The target is the iron-sulfur cluster assembly accessory protein from Liberibacter africanus.

Target sequence: MPMIKITDAAAMQIKHILESNSDKKALRIAINGGGCSGFSYKFDLESERYDDDVVFEKDGAQIFIDKKSLPYLINSEVDFVDNFLSKSFQIRNPNAKSNCGCGTSFSI

Starting minibinder sequence: DDEEMEEFLAEAKEIFREFVEEGEYDLAKLFREQMKEMLKENTEDEEDVEELIEWLEDIIAEIYKNR

Computed backbone of the complex, before any changes:
Amino acid sequence: MPMIKITDAAAMQIKHILESNSDKKALRIAINGGGCSGFSYKFDLESERYDDDVVFEKDGAQIFIDKKSLPYLINSEVDFVDNFLSKSFQIRNPNAKSNCGCGTSFSI
Amino acid sequence: DDEEMEEFLAEAKEIFREFVEEGEYDLAKLFREQMKEMLKENTEDEEDVEELIEWLEDIIAEIYKNR
């Protein structure tokens, strides 16, 4: 039972991006923010795994999440949406009290 | 799968212990609550949820004893 779920679409997109960025080996997901306005997700391409990273893998796609961000992401699903409104990674958290439509911000 | 569950719990306990040892008590509390909610959603066995809760409480008690 994984702490983080990764959709097939997200895994495919991660591998696709990494093919064009050969010096990178994973997608990093981190939490920005704090205070009364809420939190947001940050997505970066990463070349190094640090000691405090937790690694999630699906079909050869790797995601690095630093330990301090992990509590905000437990039971979440990482997806990639490509439609006429959006082309982005999205985080779906069933326990969040609010999420933006693009999946880049939330509150608890 | 019992082996997958045991690996999950072992990883969870180590991450929680690290948060408490580093003084990240707010993150430790958040981590514990999110793990409890995840287990409630992903298992029908209430004894497994209670076992996790007891294990996390034992870690807290151990840390207080060493302080």

All structures and changes in binding described here are computed predictions, not measurements.

What happens with aspartate in place of the binder's Glu11, in helix 1, and glutamine in place of Glu24, in the following loop?

Prediction: The modelled interface is essentially unchanged, and the starting design remains the parent. The shorter Asp11 only grazes target Met3, and the neutral Gln24 gives up a salt bridge with target Lys68. Binder Leu39 gains contact with target Met1, which may offset these losses.

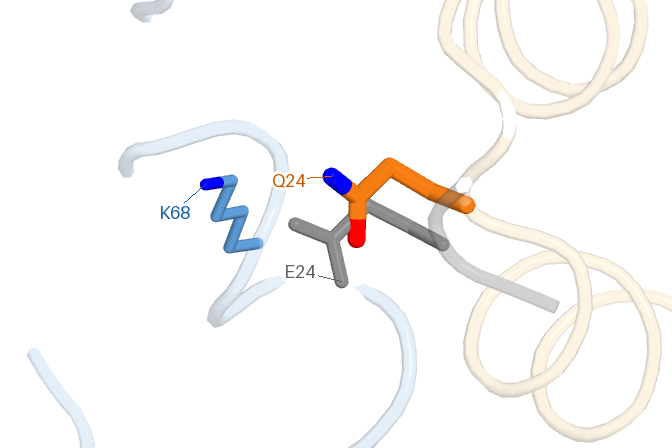
Glutamine (new side chain, orange) in place of Glu24 (old side chain, gray), beside target Lys68 (blue). Dashes in these pictures mark polar contacts in a single prediction; a bond that most other predictions lack is treated as absent in the text.

How does the binder fare with arginine in place of both Glu7 in helix 1 and Leu30 in helix 2?

Prediction: This mutant is about level with the parent and is not kept. Position 7 makes no lasting target contact either way. Arg30 loses leucine's contact with target Ile108 but still lies against Pro71 and Tyr72, perhaps using the hydrocarbon stretch of its side chain.

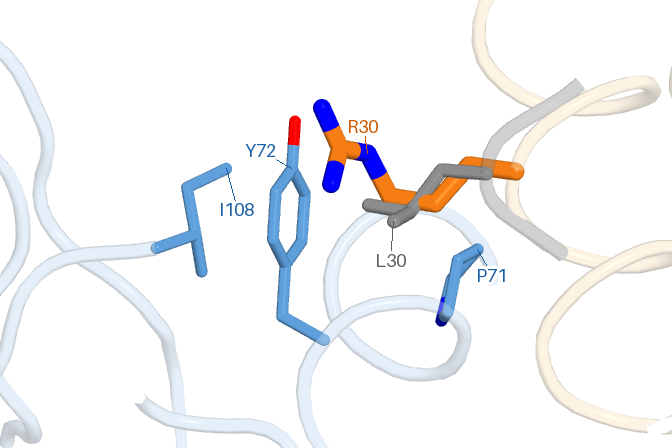
Arginine in place of Leu30, with target Pro71, Tyr72 and Ile108.

What about aspartate in place of Leu27 and leucine in place of Met35, both in helix 2?

Prediction: The modelled interface deteriorates. In the parent, Leu27 rests against target Lys68 and Tyr72, and Met35 against target Met3 and Ile74. A short, charged aspartate is probably a poor substitute for leucine's nonpolar surface, but the mutant cannot be placed reliably and either edit could be responsible.

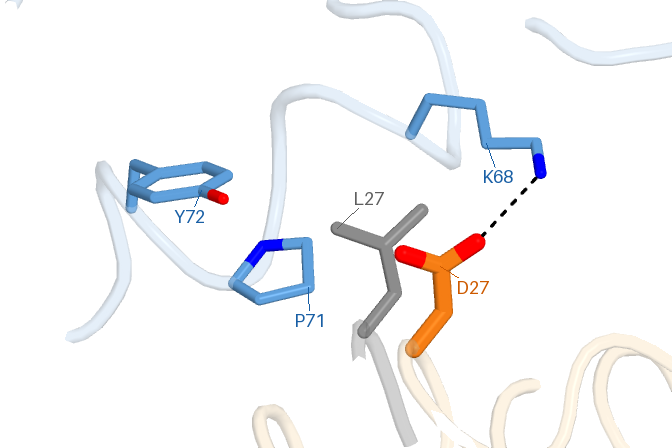
Aspartate in place of Leu27, with target Lys68, Pro71 and Tyr72.

What follows from tryptophan in place of Ile15, in helix 1, and phenylalanine in place of Leu30?

Prediction: The mutant is inferior by the score. The parent's Ile15 meets target Met3, while its Leu30 covers target Pro71, Tyr72 and Ile108. The larger rings may crowd the interface, though no dependable arrangement of the complex emerges to show it.

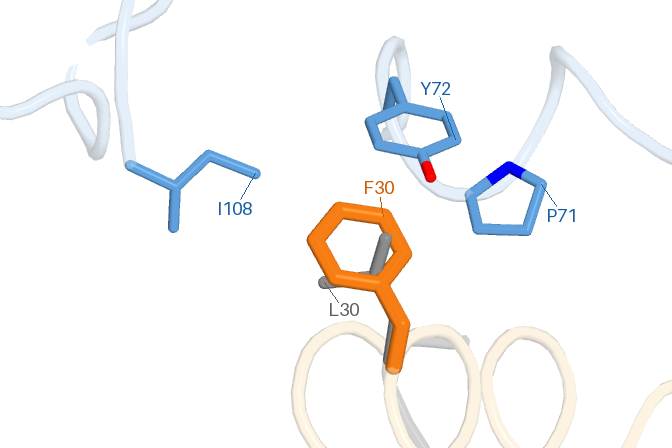
Phenylalanine in place of Leu30, overlaid on the parent's pose, with target Pro71, Tyr72 and Ile108.

What if helix 1 carries arginine in place of Glu18 and lysine in place of Glu22?

Prediction: The modelled interface deteriorates sharply. Both glutamates form salt bridges with target Lys67 in the parent, and the mutant's position on the target is uncertain. Reversing both charges plausibly turns attraction to that lysine into repulsion.

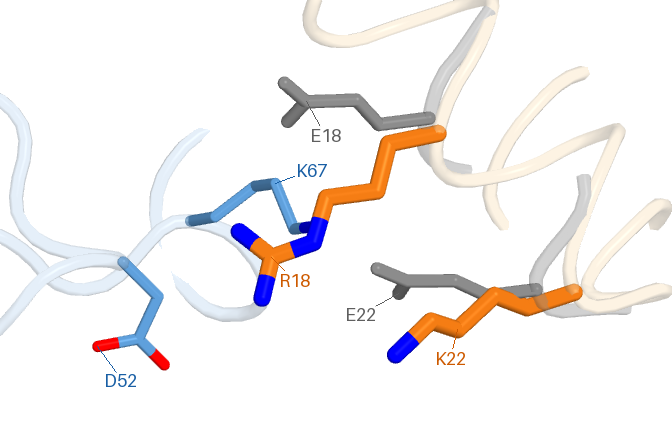
Arginine in place of Glu18 and lysine in place of Glu22, overlaid on the parent's pose, with target Asp52 and Lys67.

What comes of asparagine in place of Met5, in helix 1, and isoleucine in place of Thr43, in the loop after helix 2?

Prediction: The modelled interface improves, and this mutant becomes the parent. Packing against target Met1 is lost at binder positions 4, 5 and 8, but Ile43 now reaches it, whereas threonine had no stable contact. The nonpolar isoleucine may give that methionine a better resting place, although the two edits cannot be separated.

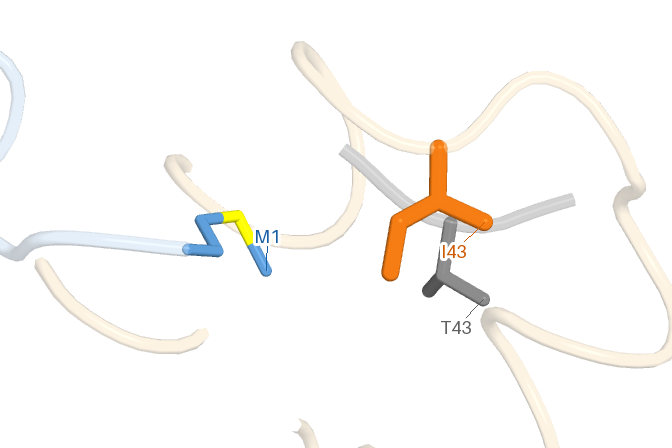
Isoleucine in place of Thr43, with target Met1.

How does this parent respond to lysine in place of Glu4 and asparagine in place of Phe19, both in helix 1?

Prediction: By the score, the mutant is far inferior. The parent's Glu4 only brushes target Met1, while Phe19 lies against target Lys67, Lys68 and Pro71. Trading that broad ring for a small polar amide seems the likelier cause, but there is no trustworthy model of the mutant complex to confirm it.

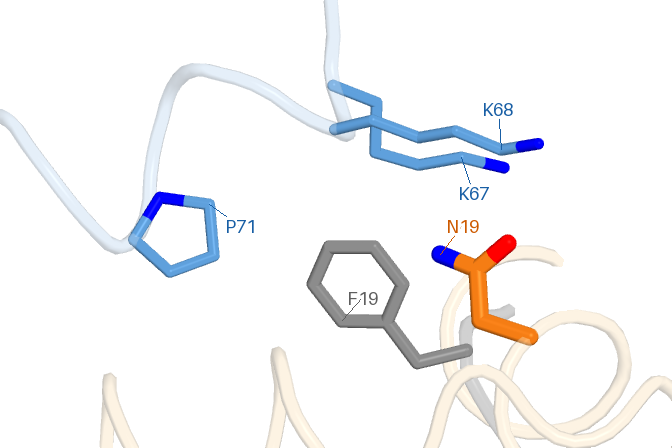
Asparagine in place of Phe19, overlaid on the parent's pose, with target Lys67, Lys68 and Pro71.

What is the effect of alanine in place of Met38, in helix 2, and arginine in place of Glu51, in helix 3?

Prediction: The mutant is superior by the score, and both edits carry forward. Met38 touched target Met1, Met3, Ile74 and Asn75; alanine touches only Asn75. Target Met1 leaves binder Ile43, returns to Phe8 and forms a backbone-to-backbone hydrogen bond with Glu4. A smaller residue may give the target's N-terminus room to settle. Position 51 has no steady contact before or after, though its charge reversal could contribute.

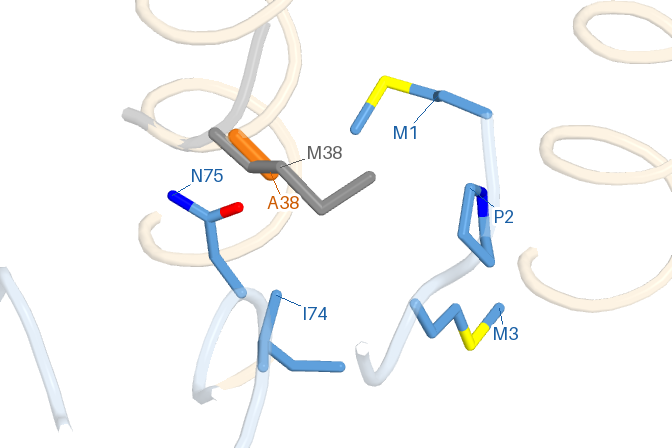
Alanine in place of Met38, with target Met1, Pro2, Met3, Ile74 and Asn75.

What if helix 2 then takes phenylalanine in place of Ala38 and tyrosine in place of Leu39?

Prediction: The modelled interface deteriorates. Phe38 reaches target Met1, Pro2, Met3 and Ile74 as well as Asn75, while Tyr39 loses leucine's faint touch on Met1. Binder Glu4 loses its backbone hydrogen bond to target Met1, and binder Ile15 leaves target Met3. Bulk at position 38 may add contacts at the expense of more useful ones.

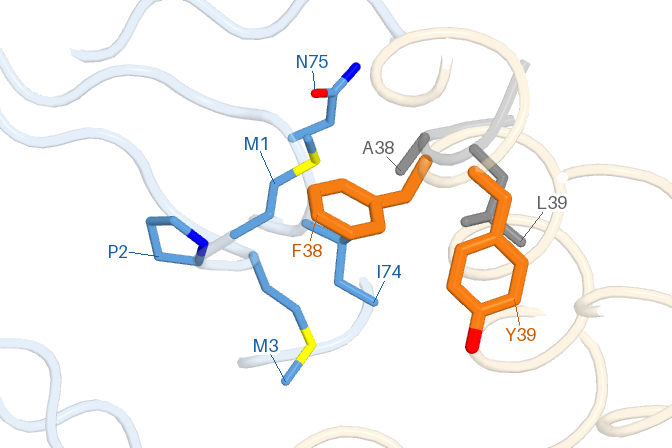
Phenylalanine in place of Ala38 and tyrosine in place of Leu39, with target Met1, Pro2, Met3, Ile74 and Asn75.

What about serine in place of Glu4, together with tryptophan in place of Gln34 in helix 2?

Prediction: This mutant is far inferior by the score. Ser4 still hydrogen-bonds to the backbone of target Met1. Gln34 touched target Ile74 and Asn95 and hydrogen-bonded to the latter; tryptophan loses that bond while spreading onto target Pro71, Tyr72 and Ile108. A compact polar side chain may suit this spot better, but the contacts do not clearly explain so large a decline.

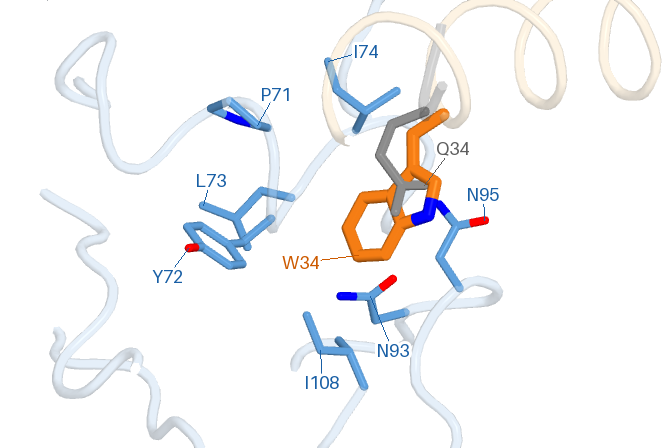
Tryptophan in place of Gln34, with target residues including Pro71, Tyr72, Ile74, Asn95 and Ile108.

What does methionine in place of Phe8, in helix 1, do on its own?

Prediction: The modelled interface improves, giving a new parent. Like phenylalanine, Met8 contacts target Met1 and Met3. Binder Phe31 now reaches target Met3, and binder Leu39 and Ile43 meet target Met1, although Glu4's backbone hydrogen bond is lost. A flexible chain replacing a rigid ring probably lets these nonpolar residues nest more closely.

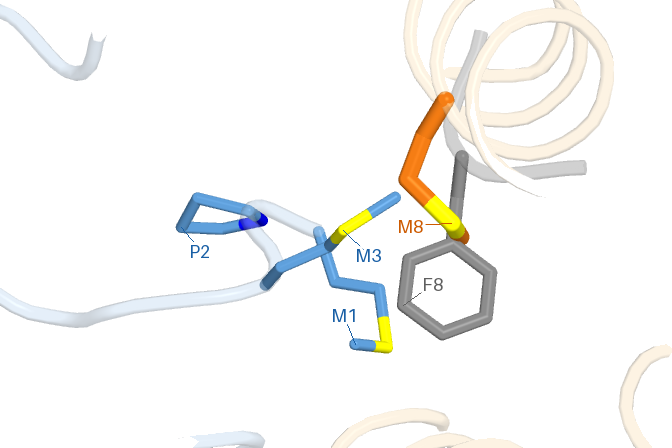
Methionine in place of Phe8, with target Met1, Pro2 and Met3.

What happens with leucine in place of Glu22 and asparagine in place of Gln34?

Prediction: The modelled interface holds about steady, and the parent stays. Leu22 gives up the salt bridge with target Lys67. Asn34 keeps contact with target Ile74, touches Asn95 and hydrogen-bonds to the backbone of Pro71, which binder Leu27 now also meets. The gains and the loss may cancel.

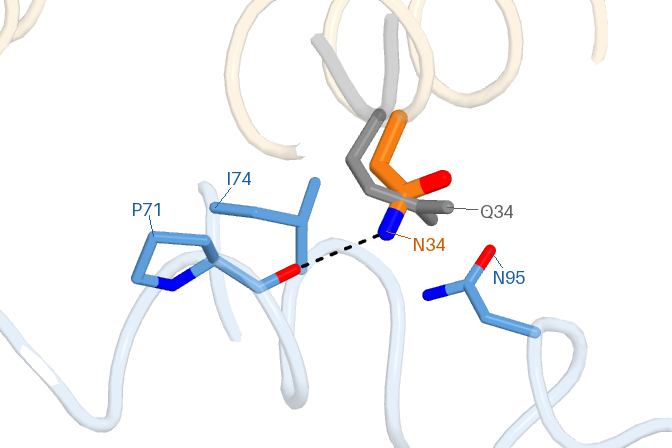
Asparagine in place of Gln34, with target Pro71, Ile74 and Asn95.

How does phenylalanine in place of Ile15 fare as a single edit?

Prediction: It is inferior by the score. In this parent Ile15 touches target Val54, and the ring adds target Met3, Lys67 and Leu70. However, binder Glu11, Phe19 and Leu39 lose their respective contacts with target Met3, Lys68 and Met1. The ring appears to disturb the surrounding fit, consistent with the earlier mutant carrying tryptophan here.

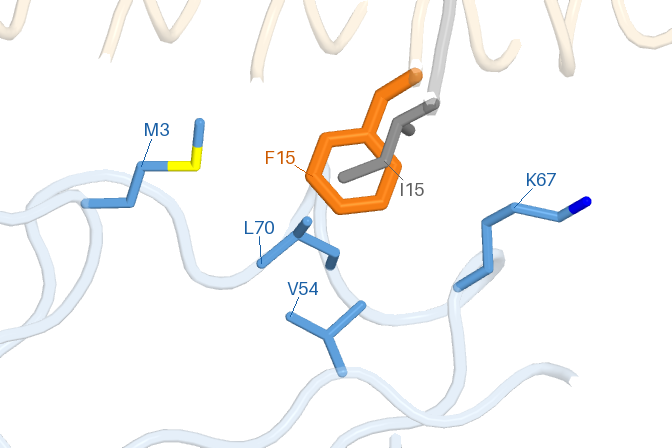
Phenylalanine in place of Ile15, with target Met3, Val54, Lys67 and Leu70.

What comes of tyrosine in place of Met8 and tryptophan in place of Leu27?

Prediction: The modelled interface deteriorates greatly. Tyr8 keeps target Met1 and Met3 and adds Pro2, Trp27 keeps target Lys68 and Tyr72, and binder Ile15 gains target Leu70. These contacts do not account for the result; either ring may simply fit awkwardly.

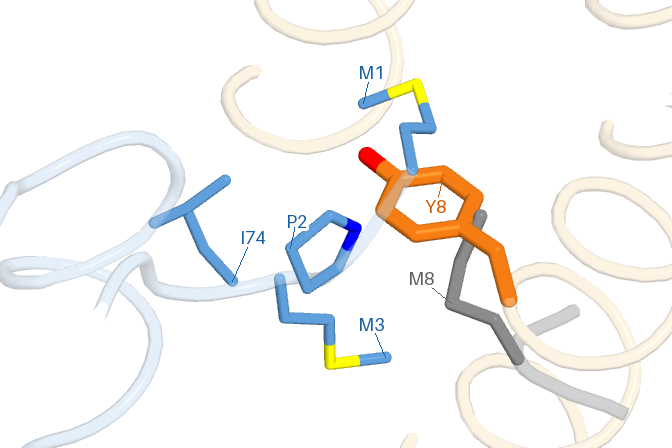
Tyrosine in place of Met8, with target Met1, Pro2, Met3 and Ile74.

What is the effect of glutamine in place of Glu11?

Prediction: Mutant and parent are comparable by the score, so the edit is left behind. Gln11 lies against target Met3 as glutamate did, and binder Glu4 gains contact with target Met1. The negative charge at position 11 seems dispensable.

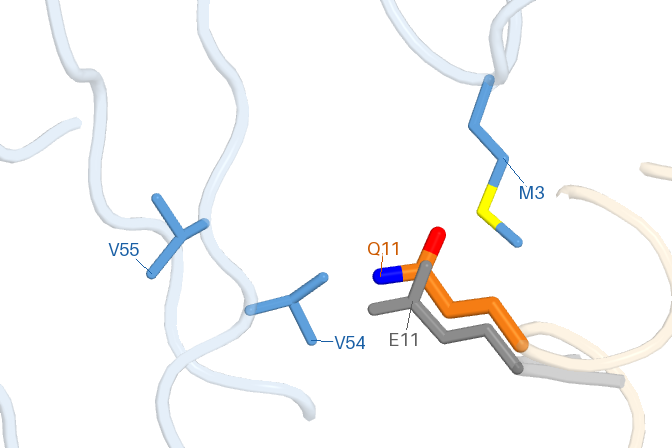
Glutamine in place of Glu11, with target Met3, Val54 and Val55.

What if helix 2 has valine in place of Ala38 and isoleucine in place of Glu41?

Prediction: The modelled interface deteriorates steeply. Val38 still touches target Asn75, but Ile41 cannot make glutamate's hydrogen bond to it. Binder Asn42 also loses its hydrogen bonds to target Lys5 and Asn75, and binder Phe31 leaves target Met3. Disruption of this polar network is a likely cause, with valine's branched bulk possibly contributing.

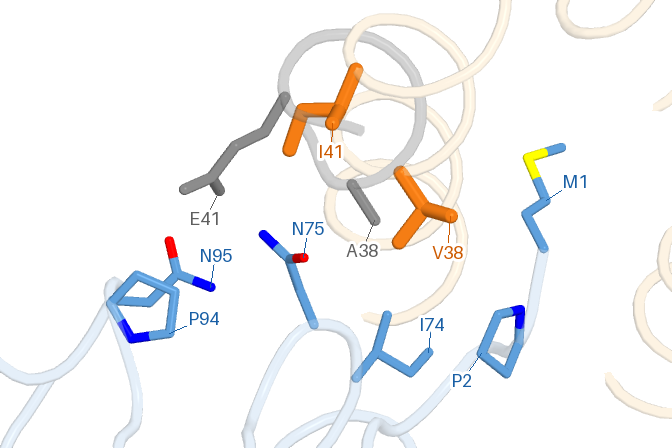
Valine in place of Ala38 and isoleucine in place of Glu41, with target residues including Met1, Ile74 and Asn75.

What follows from phenylalanine in place of Glu22 and methionine in place of Leu27?

Prediction: By the score, this mutant is inferior. Phe22 finds no lasting contact to replace the salt bridge with target Lys67. Met27 keeps target Tyr72 but trades Lys68 for Pro71, and binder Glu4 gains target Met1. Since an earlier mutant lost the same salt bridge without declining, the cost may come from loosening contact with both lysines at once.

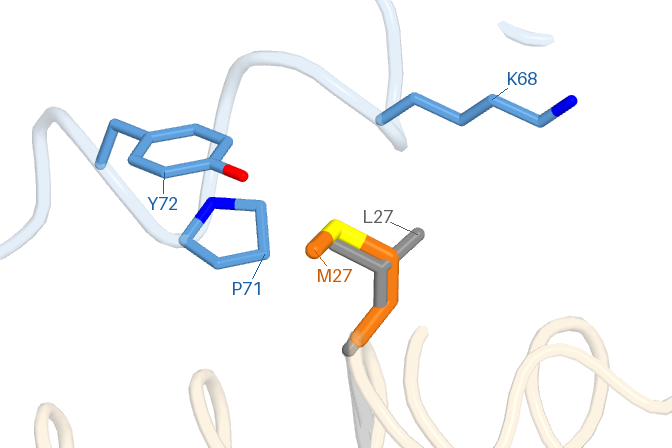
Methionine in place of Leu27, with target Lys68, Pro71 and Tyr72.

What about asparagine in place of Phe19, together with glutamine in place of Phe31 in helix 2?

Prediction: The mutant is far inferior by the score. In the parent, Phe19 covers target Lys67, Lys68 and Pro71, and Phe31 covers target Met3, Leu70, Pro71 and Ile74. The mutant has no reliable placement on the target, probably because the two amides remove much of the interface's nonpolar center.

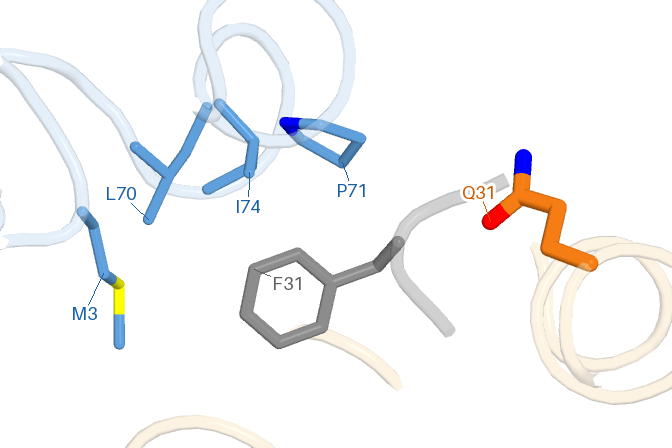
Glutamine in place of Phe31, overlaid on the parent's pose, with target Met3, Leu70, Pro71 and Ile74.

Which design is best overall?

It is the last parent, with asparagine in place of Met5, methionine in place of Phe8, alanine in place of Met38, isoleucine in place of Thr43 and arginine in place of Glu51. It is far superior to the start by the score, and its interface is modelled with confidence.

Final sequence: DDEENEEMLAEAKEIFREFVEEGEYDLAKLFREQMKEALKENIEDEEDVERLIEWLEDIIAEIYKNR

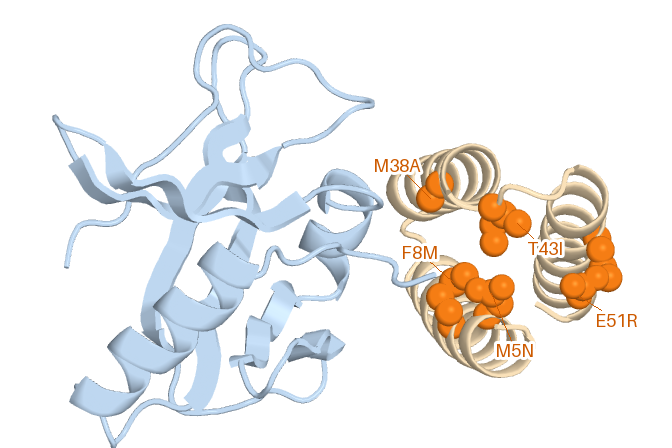
The whole final complex, with the target pale blue, the binder pale orange and the side chains that differ from the start as orange spheres.

What does this target want from a binder?

The predictions favor a nonpolar center, with binder Phe19, Leu27, Phe31 and Met35 spread across target Met3 and the stretch from Lys67 to Ile74. Around target Met1 and Met3 they favor a flexible methionine at binder position 8, the only improvement traced to a single edit, alongside nonpolar Leu39 and Ile43 and a small Ala38. Polar partners complete the modelled interface: binder Glu18, Glu22 and Glu24 for target Lys67 and Lys68, and binder Glu41 and Asn42 for target Asn75. Binder position 11 tolerates other polar residues, 30 appears to accept arginine, and 34 either amide.

The predictions disfavor an aromatic ring at binder position 15. On the less certain evidence of paired edits, they also argue against large rings at 8, 34 or 38, replacing Leu27, making Phe19 or Phe31 polar, removing Glu41's hydrogen bond, and facing target Lys67 with positive charges. A larger side chain that touches more of this target often makes the modelled interface worse.